Scientist: We have a 63-residue minibinder against an aminoglycoside phosphotransferase domain-containing protein from Candidatus Cloacimonas acidaminovorans.

The target sequence is: MSLFSAIIRLFVSSLNKNKFSSVFVLSDCVIKYFSSYKHFQAELFAYQLNLPMLPKLLDYTEPYWIKMEKITGIPYLDELKNFQPALLAETIANFHWATLQNDKCLCHIDNAPKNILFCQGKYYFIDFAESEFAYPEKDITHLLLFWAADFPGEFFRSSVTLFLNIYLSILQLNSERWMTSLQENICLFDNRRKNFGKHSGKQPIAIQSANRKWLAELEELINS

The starting design is: MRDYYYYNNIMDDETEAIAEEVLGILERKIARAERSGDTDSEEARQFRAFRRNVREILDEYRK

The predicted pose of the binder on its target:
């Protein structure tokens, strides 16, 4: 490890003790420092695609830091009156389509609500440190499981139906991959509940379970 | 409204002191490269880029 790399690693670790990166939001940009080459590579790759739903890449020095456009929006679920499932579906379908290769594409993977911003009528994705090429079903089932935890049943079903109608008009999904991805992501969500507890704003467990069961029953819609 | 980078934006006295120490190291390395005439190496360019970014960060949080 070079002296320069050691200084960067110490700088990141001292500024953000529980993470492999430190993020500084300035007046006109965001600067992110990395101590993990894997996370730097994943995030740089995404921004180098220069896609409209991602922050613009402004500057970087491999493997140490990335400077990017500041997106001045809010997390997309913070104000549900502004929530537009059809627009989000179009946005993420176009993101997946842009890198589609042998049924796989770049997937964000970490689709927590804080990582999707709504700004001036548009959705933006941030924090691609865990992104990877995968089946798009992995991204979509992960995203929708946050809705399954947070939304009452009628709102959940109407939102998912609108989302999938638009998404599937752009990018077809596979029912076997849907079921596999959904089960893998349910396991991921359940493991996180055991390790980190629950937070306010989630629906009762019976509602969450019903929402998850309904997602598993969407095979006919996915094949259409 | 919460800033979506909330956990990464808080600078305290310890964090500021570390950033100043790193800045000092970078300034010494850059000065050495300038004295030796080695200002165009990839390492010298990396030190200058890092110094610029740390200065921007410190300037922002000191206001």
């Amino acid at each position: 490890m070079s002296l320069f790399s050691a200084i960067i690693r110490l700088f990141v670790s001292s500024l953000n003790k529980n993470k492999f990166s430190s993020v500084f939001v300035l007046s006109d940009c965001v600067i992110k420092y990395f101590s993990s080459y894997k996370h730097f590579q994943a995030e740089l790759f995404a921004y180098q695609l220069n896609l409209p739903m991602l922050p613009k890449l402004l500057d970087y020095t491999e493997p140490y830091w990335i400077k990017m456009e500041k997106i001045t929006g809010i997390p997309y679920l913070d104000e549900l009156k502004n929530f537009q499932p059809a627009l989000l579906a179009e946005t993420i379908a176009n993101f997946h389509w842009a890198t589609l290769q042998n049924d796989k594409c770049l997937c964000h993977i970490d689709n927590a609500p804080k990582n999707i911003l709504f700004c001036q009528g548009k959705y933006y994705f941030i924090d691609f440190a865990e992104s990877e090429f995968a089946y798009p079903e992995k991204d979509i089932t992960h995203l929708l499981l946050f809705w399954a935890a947070d939304f009452p049943g009628e709102f959940f079903r109407s939102s998912v139906t609108l989302f999938l109608n638009i998404y599937l008009s752009i990018l077809q999904l596979n029912s076997e991959r849907w079921m596999t991805s959904l089960q893998e992501n349910i396991c991921l969500f359940d493991n996180r509940r055991k390790n980190f507890g629950k937070h306010s704003g989630k629906q009762p467990i019976a509602i969450q379970s019903a929402n998850r069961k309904w997602l598993a029953e969407l095979e006919e819609l996915i094949n259409s | 409204m919460r800033d979506y980078y909330y956990y990464n934006n808080i600078m305290d006295d310890e964090t500021e002191a570390i950033a100043e120490e790193v800045l000092g190291i970078l300034e010494r390395k850059i000065a050495r490269a300038e004295r030796s005439g080695d200002t165009d190496s990839e390492e010298a360019r990396q030190f200058r880029a890092f110094r610029r970014n740390v200065r921007e960060i410190l300037d922002e949080y000191r206001k």

How does it sit?

Colleague: All structures and binding effects here are computed, not measured. The binder's first helix lies against target Ile7, Phe11, Ser14 and Leu15. Its second runs from target Phe4 across to strand and loop residues, including Phe24, Leu26, Ile31 and Trp65. Its N-terminal loop reaches target Val23 and Val30. We compare each variant with the parent sequence, meaning the best binder design so far.

Scientist: What does Tyr5His do, in the N-terminal loop?

Colleague: It is predicted to be tolerated. Tyrosine rests against target Val30, while histidine finds no lasting partner and the pose shifts. With no net gain, the parent sequence stays.

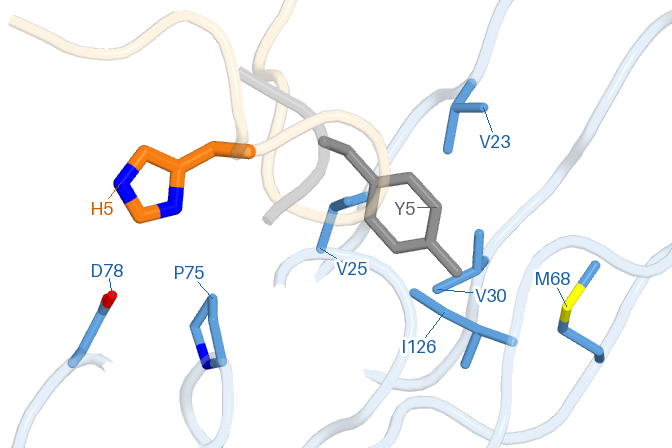
Tyr5His near target Val30, with the old side chain gray, the new one orange and target residues blue. These views use one predicted model apiece and draw its polar contacts as dashes; the description keeps to bonds found in a majority of the models.

Scientist: And Glu60Ser, in the second helix?

Colleague: Predicted affinity is about unchanged. Glutamate touches target Leu26 and hydrogen-bonds to Ser27, whereas the shorter serine only grazes target Val25 and Leu26. A new salt bridge from binder Glu14 to target Lys17 may compensate.

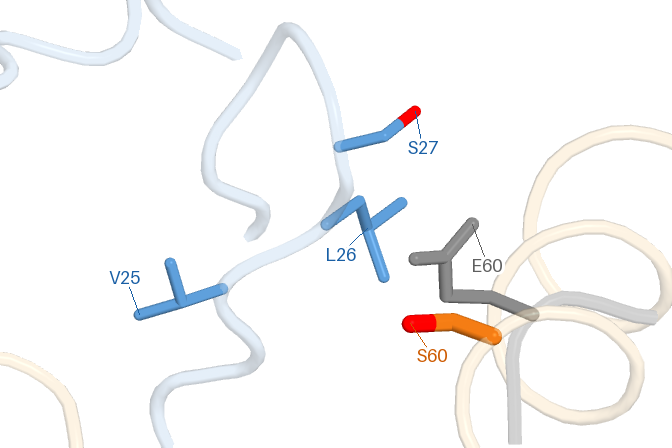
Glu60Ser beside target Val25, Leu26 and Ser27.

Scientist: How about Asn53Arg, in the same helix?

Colleague: That is expected to hurt. Asparagine fits against target Ile31 and Trp65, but the arginine variant cannot be placed reliably. A long, positive side chain may be awkward there, near target Lys67.

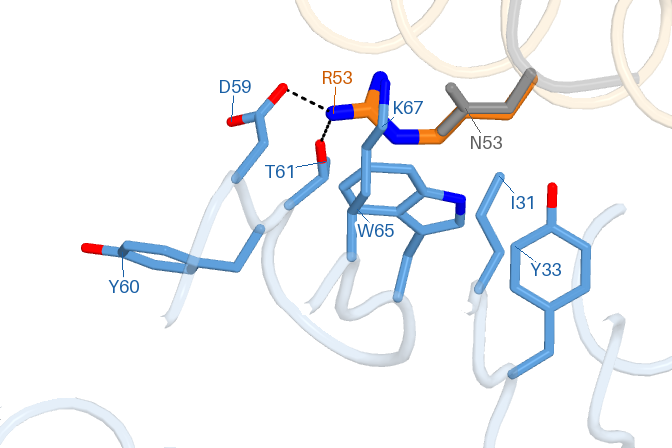
Asn53Arg with target Ile31, Trp65 and Lys67.

Scientist: And Asn53Val?

Colleague: Predicted affinity decreases, again with an uncertain pose. Valine is compact, so size alone cannot explain both results. The spot by target Ile31 and Trp65 may prefer a small, neutral, polar side chain. Asn53 stays.

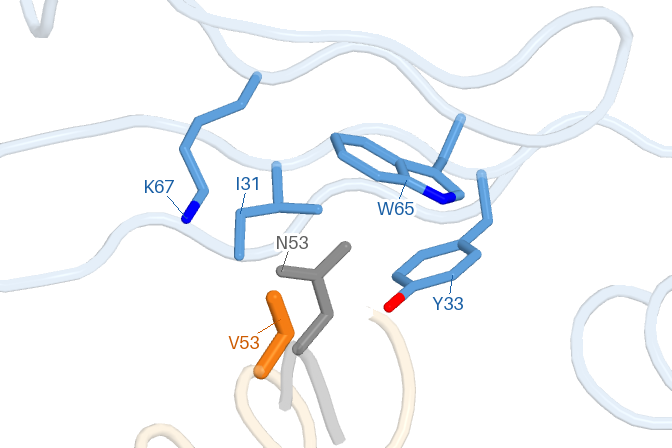
Asn53Val, overlaid on the parent sequence's pose, with target Ile31, Tyr33, Trp65 and Lys67.

Scientist: What about Met1Gly, at the N-terminus?

Colleague: It is expected to make little difference. Methionine only brushes target Ile74, so little is lost when glycine makes no lasting contact. Binder Asn9 gains a hydrogen bond to the backbone of target Val23, without evident benefit.

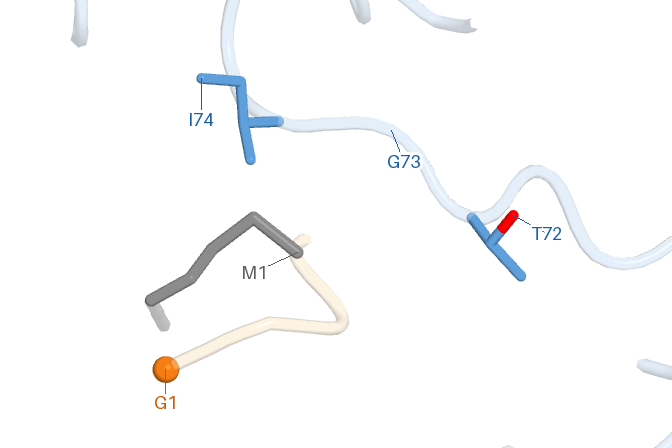
Met1Gly near target Thr72, Gly73 and Ile74.

Scientist: What happens with Arg52Lys, in the second helix?

Colleague: The swap is predicted to be tolerated. Lysine keeps the charge but loses arginine's salt bridge to target Asp59, which suggests that this pairing contributes little.

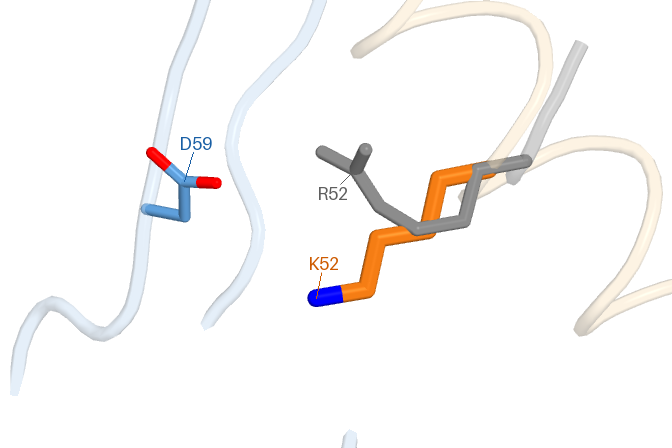
Arg52Lys and target Asp59.

Scientist: And Phe47Tyr, earlier in that helix?

Colleague: Predicted affinity holds steady. Either ring lies against target Phe4, so the added hydroxyl seems to bring nothing. Meanwhile target Phe11 trades contact with binder Phe50 for binder Ala19.

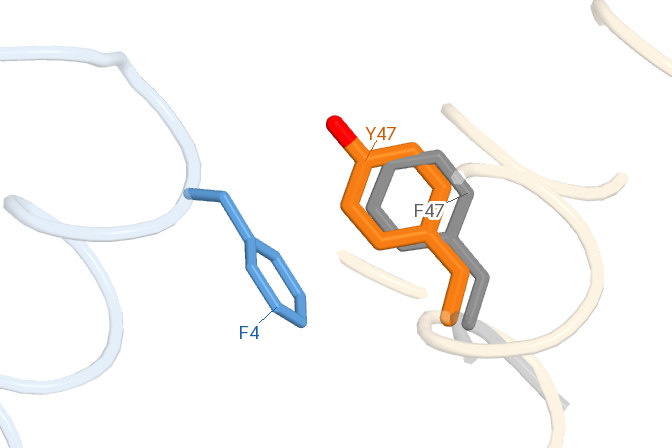
Phe47Tyr against target Phe4.

Scientist: How does Ile25Phe fare, in the first helix?

Colleague: It is expected to bind about as well, though with some doubt. Isoleucine meets target Ile7, but the variant's placement is too uncertain to say what the ring does. None of the swaps so far is carried forward.

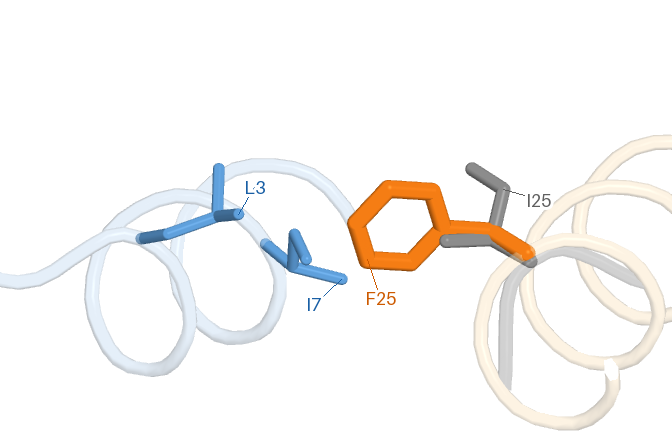
Ile25Phe near target Leu3 and Ile7.

Scientist: What about Ala19Phe, also in the first helix?

Colleague: This variant is expected to be a stronger binder. Alanine hardly reaches target Phe11, while phenylalanine nestles against target Phe11, Leu15 and Phe24, probably filling a hydrophobic gap between helix and strand. Binder Asn9 also forms a backbone-to-backbone hydrogen bond with target Val23, and binder Thr15 moves from target Leu15 to Phe24. This becomes the parent sequence.

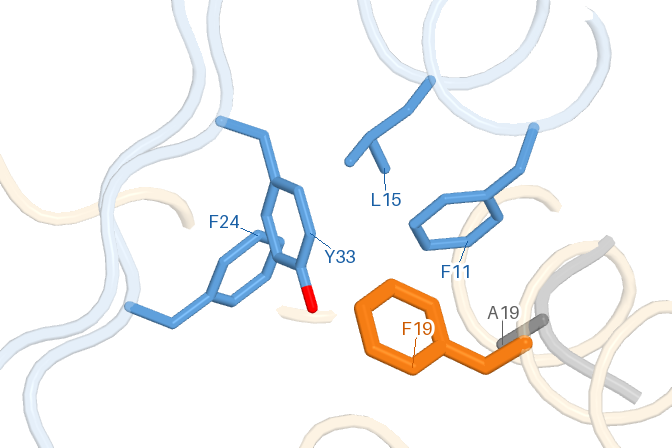
Ala19Phe among target Phe11, Leu15, Phe24 and Tyr33.

Scientist: And Phe19Met from there?

Colleague: It is predicted to be damaging, and the pose becomes unreliable. Methionine is hydrophobic too, but its flexible chain may not fill the space among target Phe11, Leu15 and Phe24 as a flat ring does. Phe19 stays.

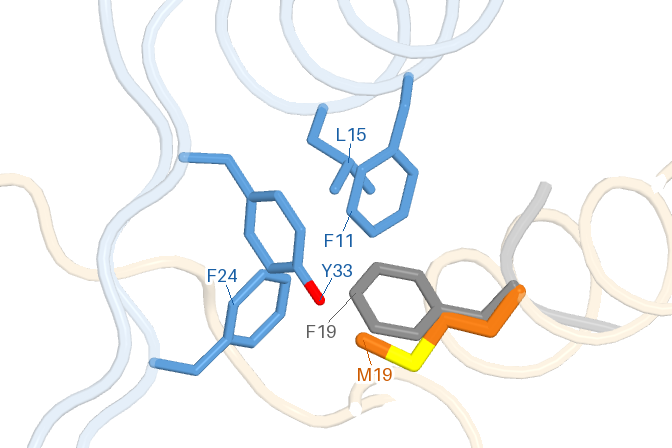
Phe19Met among target Phe11, Leu15, Phe24 and Tyr33.

Scientist: What does Tyr61Phe do, late in the second helix?

Colleague: Predicted affinity hardly moves. Both rings touch target Phe24, so the hydroxyl appears dispensable. The parent sequence keeps its tyrosine.

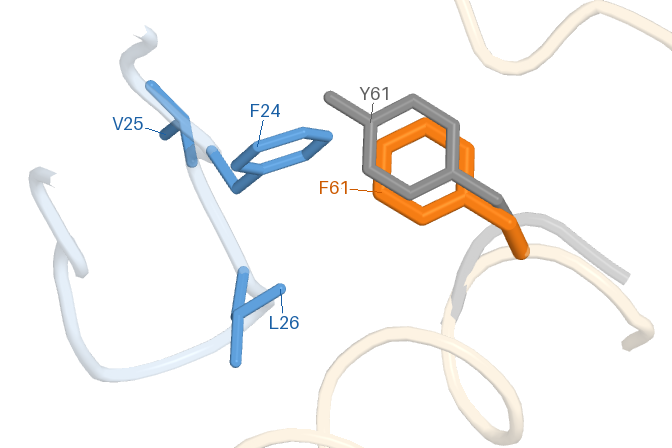
Tyr61Phe beside target Phe24, Val25 and Leu26.

Scientist: And Glu14Gly, early in the first helix?

Colleague: The variant is expected to be a weaker binder, with no dependable pose. Glycine cannot make glutamate's salt bridge to target Lys17, and it also tends to loosen helices. Either could be responsible.

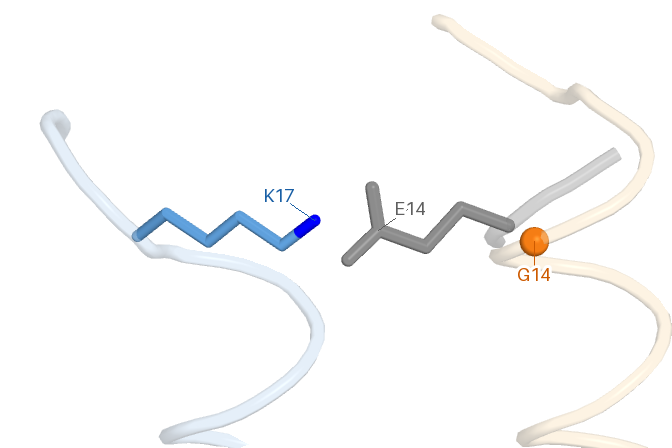
Glu14Gly and target Lys17.

Scientist: How about Phe50Tyr, in the middle of the second helix?

Colleague: Predicted affinity decreases. Phenylalanine sits among target Phe4, Ile8 and Phe11, while the tyrosine variant has no trustworthy placement. These nonpolar surroundings may leave a hydroxyl without room or a hydrogen-bonding partner.

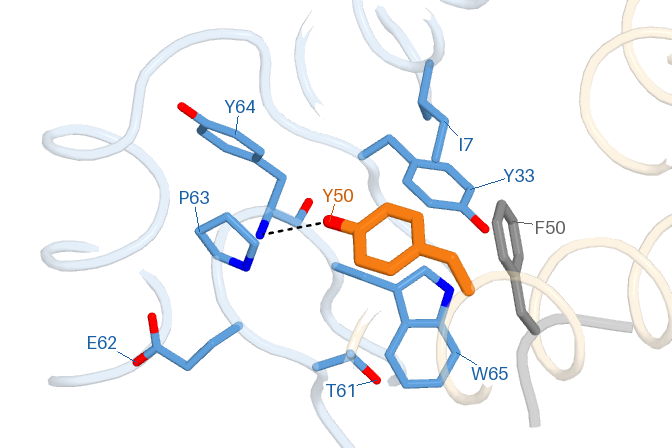
Phe50Tyr with target Ile7, Tyr33, Thr61 and Trp65.

Scientist: And Glu56Leu, further along?

Colleague: It is expected to hurt. Glutamate touches target Leu26 and forms a salt bridge with Lys67, despite the like-charged Asp28 nearby. Leucine merely skims target Leu26 and Ile31, and binder Asn9 loses its hold on target Ser22 and Val23. The salt bridge seems worth more than such slight hydrophobic contact, so Glu56 stays.

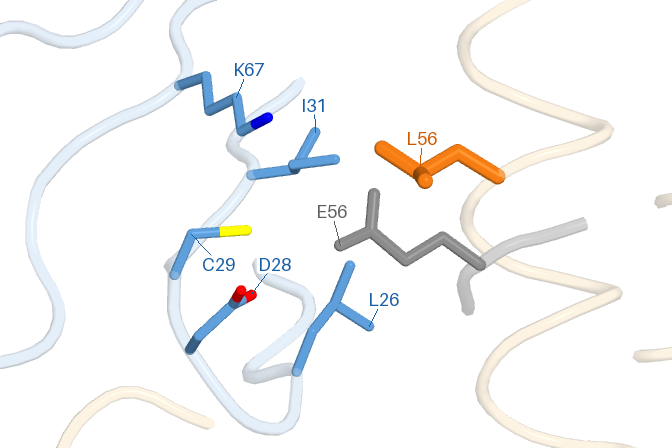
Glu56Leu near target Leu26, Asp28, Ile31 and Lys67.

Scientist: What happens with Asn9Thr, in the N-terminal loop?

Colleague: Predicted affinity increases greatly. Threonine keeps asparagine's contacts with target Ser22 and Phe24 and its backbone pairing with Val23. It gives up a hydrogen bond to Ser22 and adds one to the Val23 backbone. Threonine favors extended conformations, so it may steady the loop along this target strand. Elsewhere, binder Asp3 gains a salt bridge to target Lys70, and binder Ala49 replaces Asn53 against target Trp65. This is the new parent sequence.

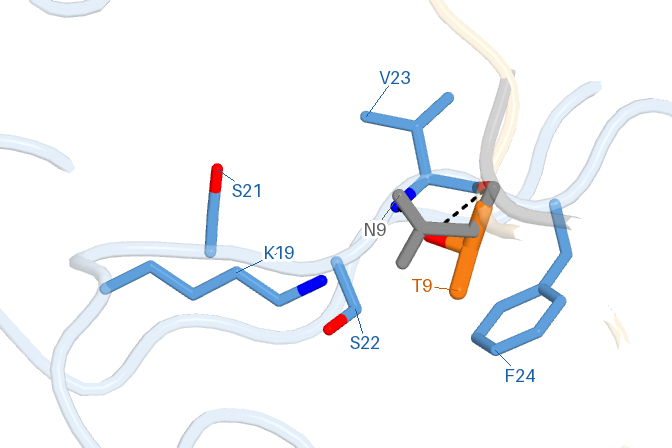
Asn9Thr alongside target Ser22, Val23 and Phe24.

Scientist: And Asn8Ala, next door?

Colleague: That variant is expected to be a much weaker binder. Asparagine rests on target Val25, while alanine scarcely reaches target Val23 or Val25. Binder Asp3 stops nestling against target Lys70, and hydrogen bonds from binder Glu43 and Asn53 disappear. Asn8 may therefore help position the loop and the wider interface, and it stays.

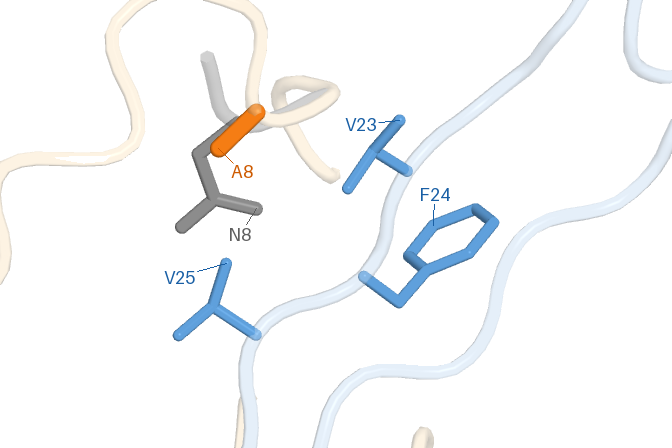
Asn8Ala beside target Val23, Phe24 and Val25.

Scientist: What about Gln46Glu, in the second helix?

Colleague: It is predicted to be very damaging. Both side chains touch target Phe4, and the contacts don't explain the drop. One possibility is the cost of partly burying a negative charge against a hydrophobic ring. Gln46 stays.

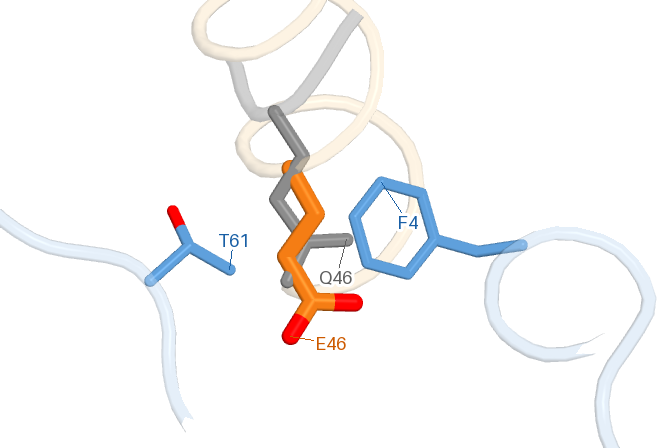
Gln46Glu with target Phe4 and Thr61.

Scientist: And Tyr5His on this parent sequence?

Colleague: It is again predicted to be tolerated. Tyrosine now hydrogen-bonds to the backbone of target Ile71 and touches Ile74 and Pro75. Histidine keeps only Pro75, so the other contacts seem to add little. The parent sequence is unchanged.

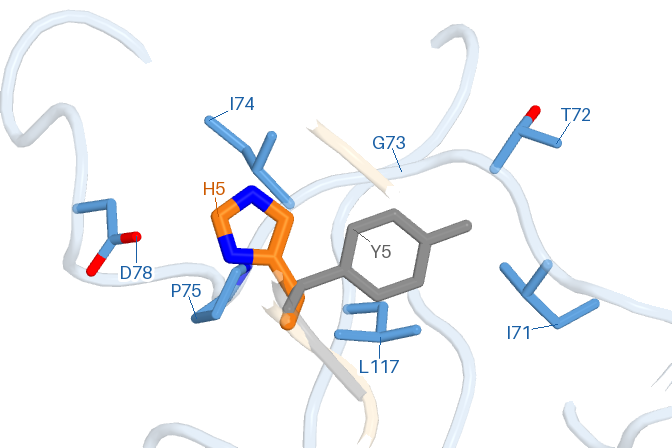
Tyr5His near target Ile71, Ile74 and Pro75.

Scientist: Which design comes out best overall?

Colleague: The one carrying Ala19Phe and Asn9Thr. It is expected to be a far stronger binder than the starting design, and its interface is modelled with confidence.

Its sequence is: MRDYYYYNTIMDDETEAIFEEVLGILERKIARAERSGDTDSEEARQFRAFRRNVREILDEYRK

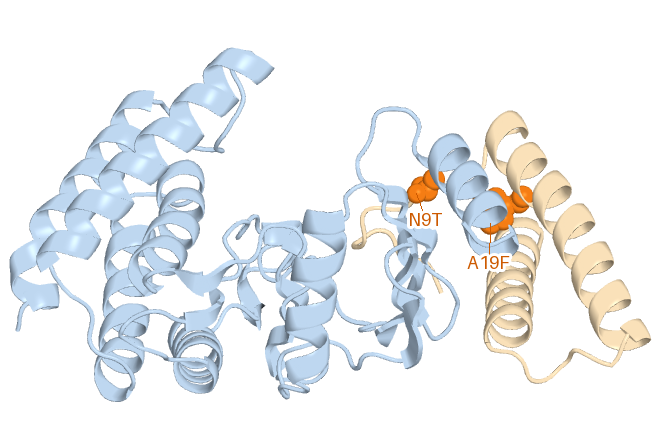
The final complex, with the target pale blue, the binder pale orange and the swapped side chains Thr9 and Phe19 as orange spheres.

Scientist: So what does this target want from a binder?

Colleague: The predictions favor covering its hydrophobic face with plain aromatic rings: binder Phe19 against target Phe11, Leu15 and Phe24, and binder Phe50 against target Phe4, Ile8 and Phe11. They also favor a loop paired with the target strand at Val23, with threonine at binder position 9 and asparagine at 8.

Around that core, they favor neutral amides at binder Gln46 and Asn53, and glutamates at 14 and 56, facing target Lys17 and Lys67. Binder positions 1, 5, 47, 52, 60 and 61 accept the swaps tried, as does 25, less certainly.

The predictions argue most strongly against trimming binder Asn8 to alanine or putting a negative charge at 46. They also disfavor glycine at 14, methionine or alanine at 19, tyrosine at 50, arginine or valine at 53, and leucine at 56.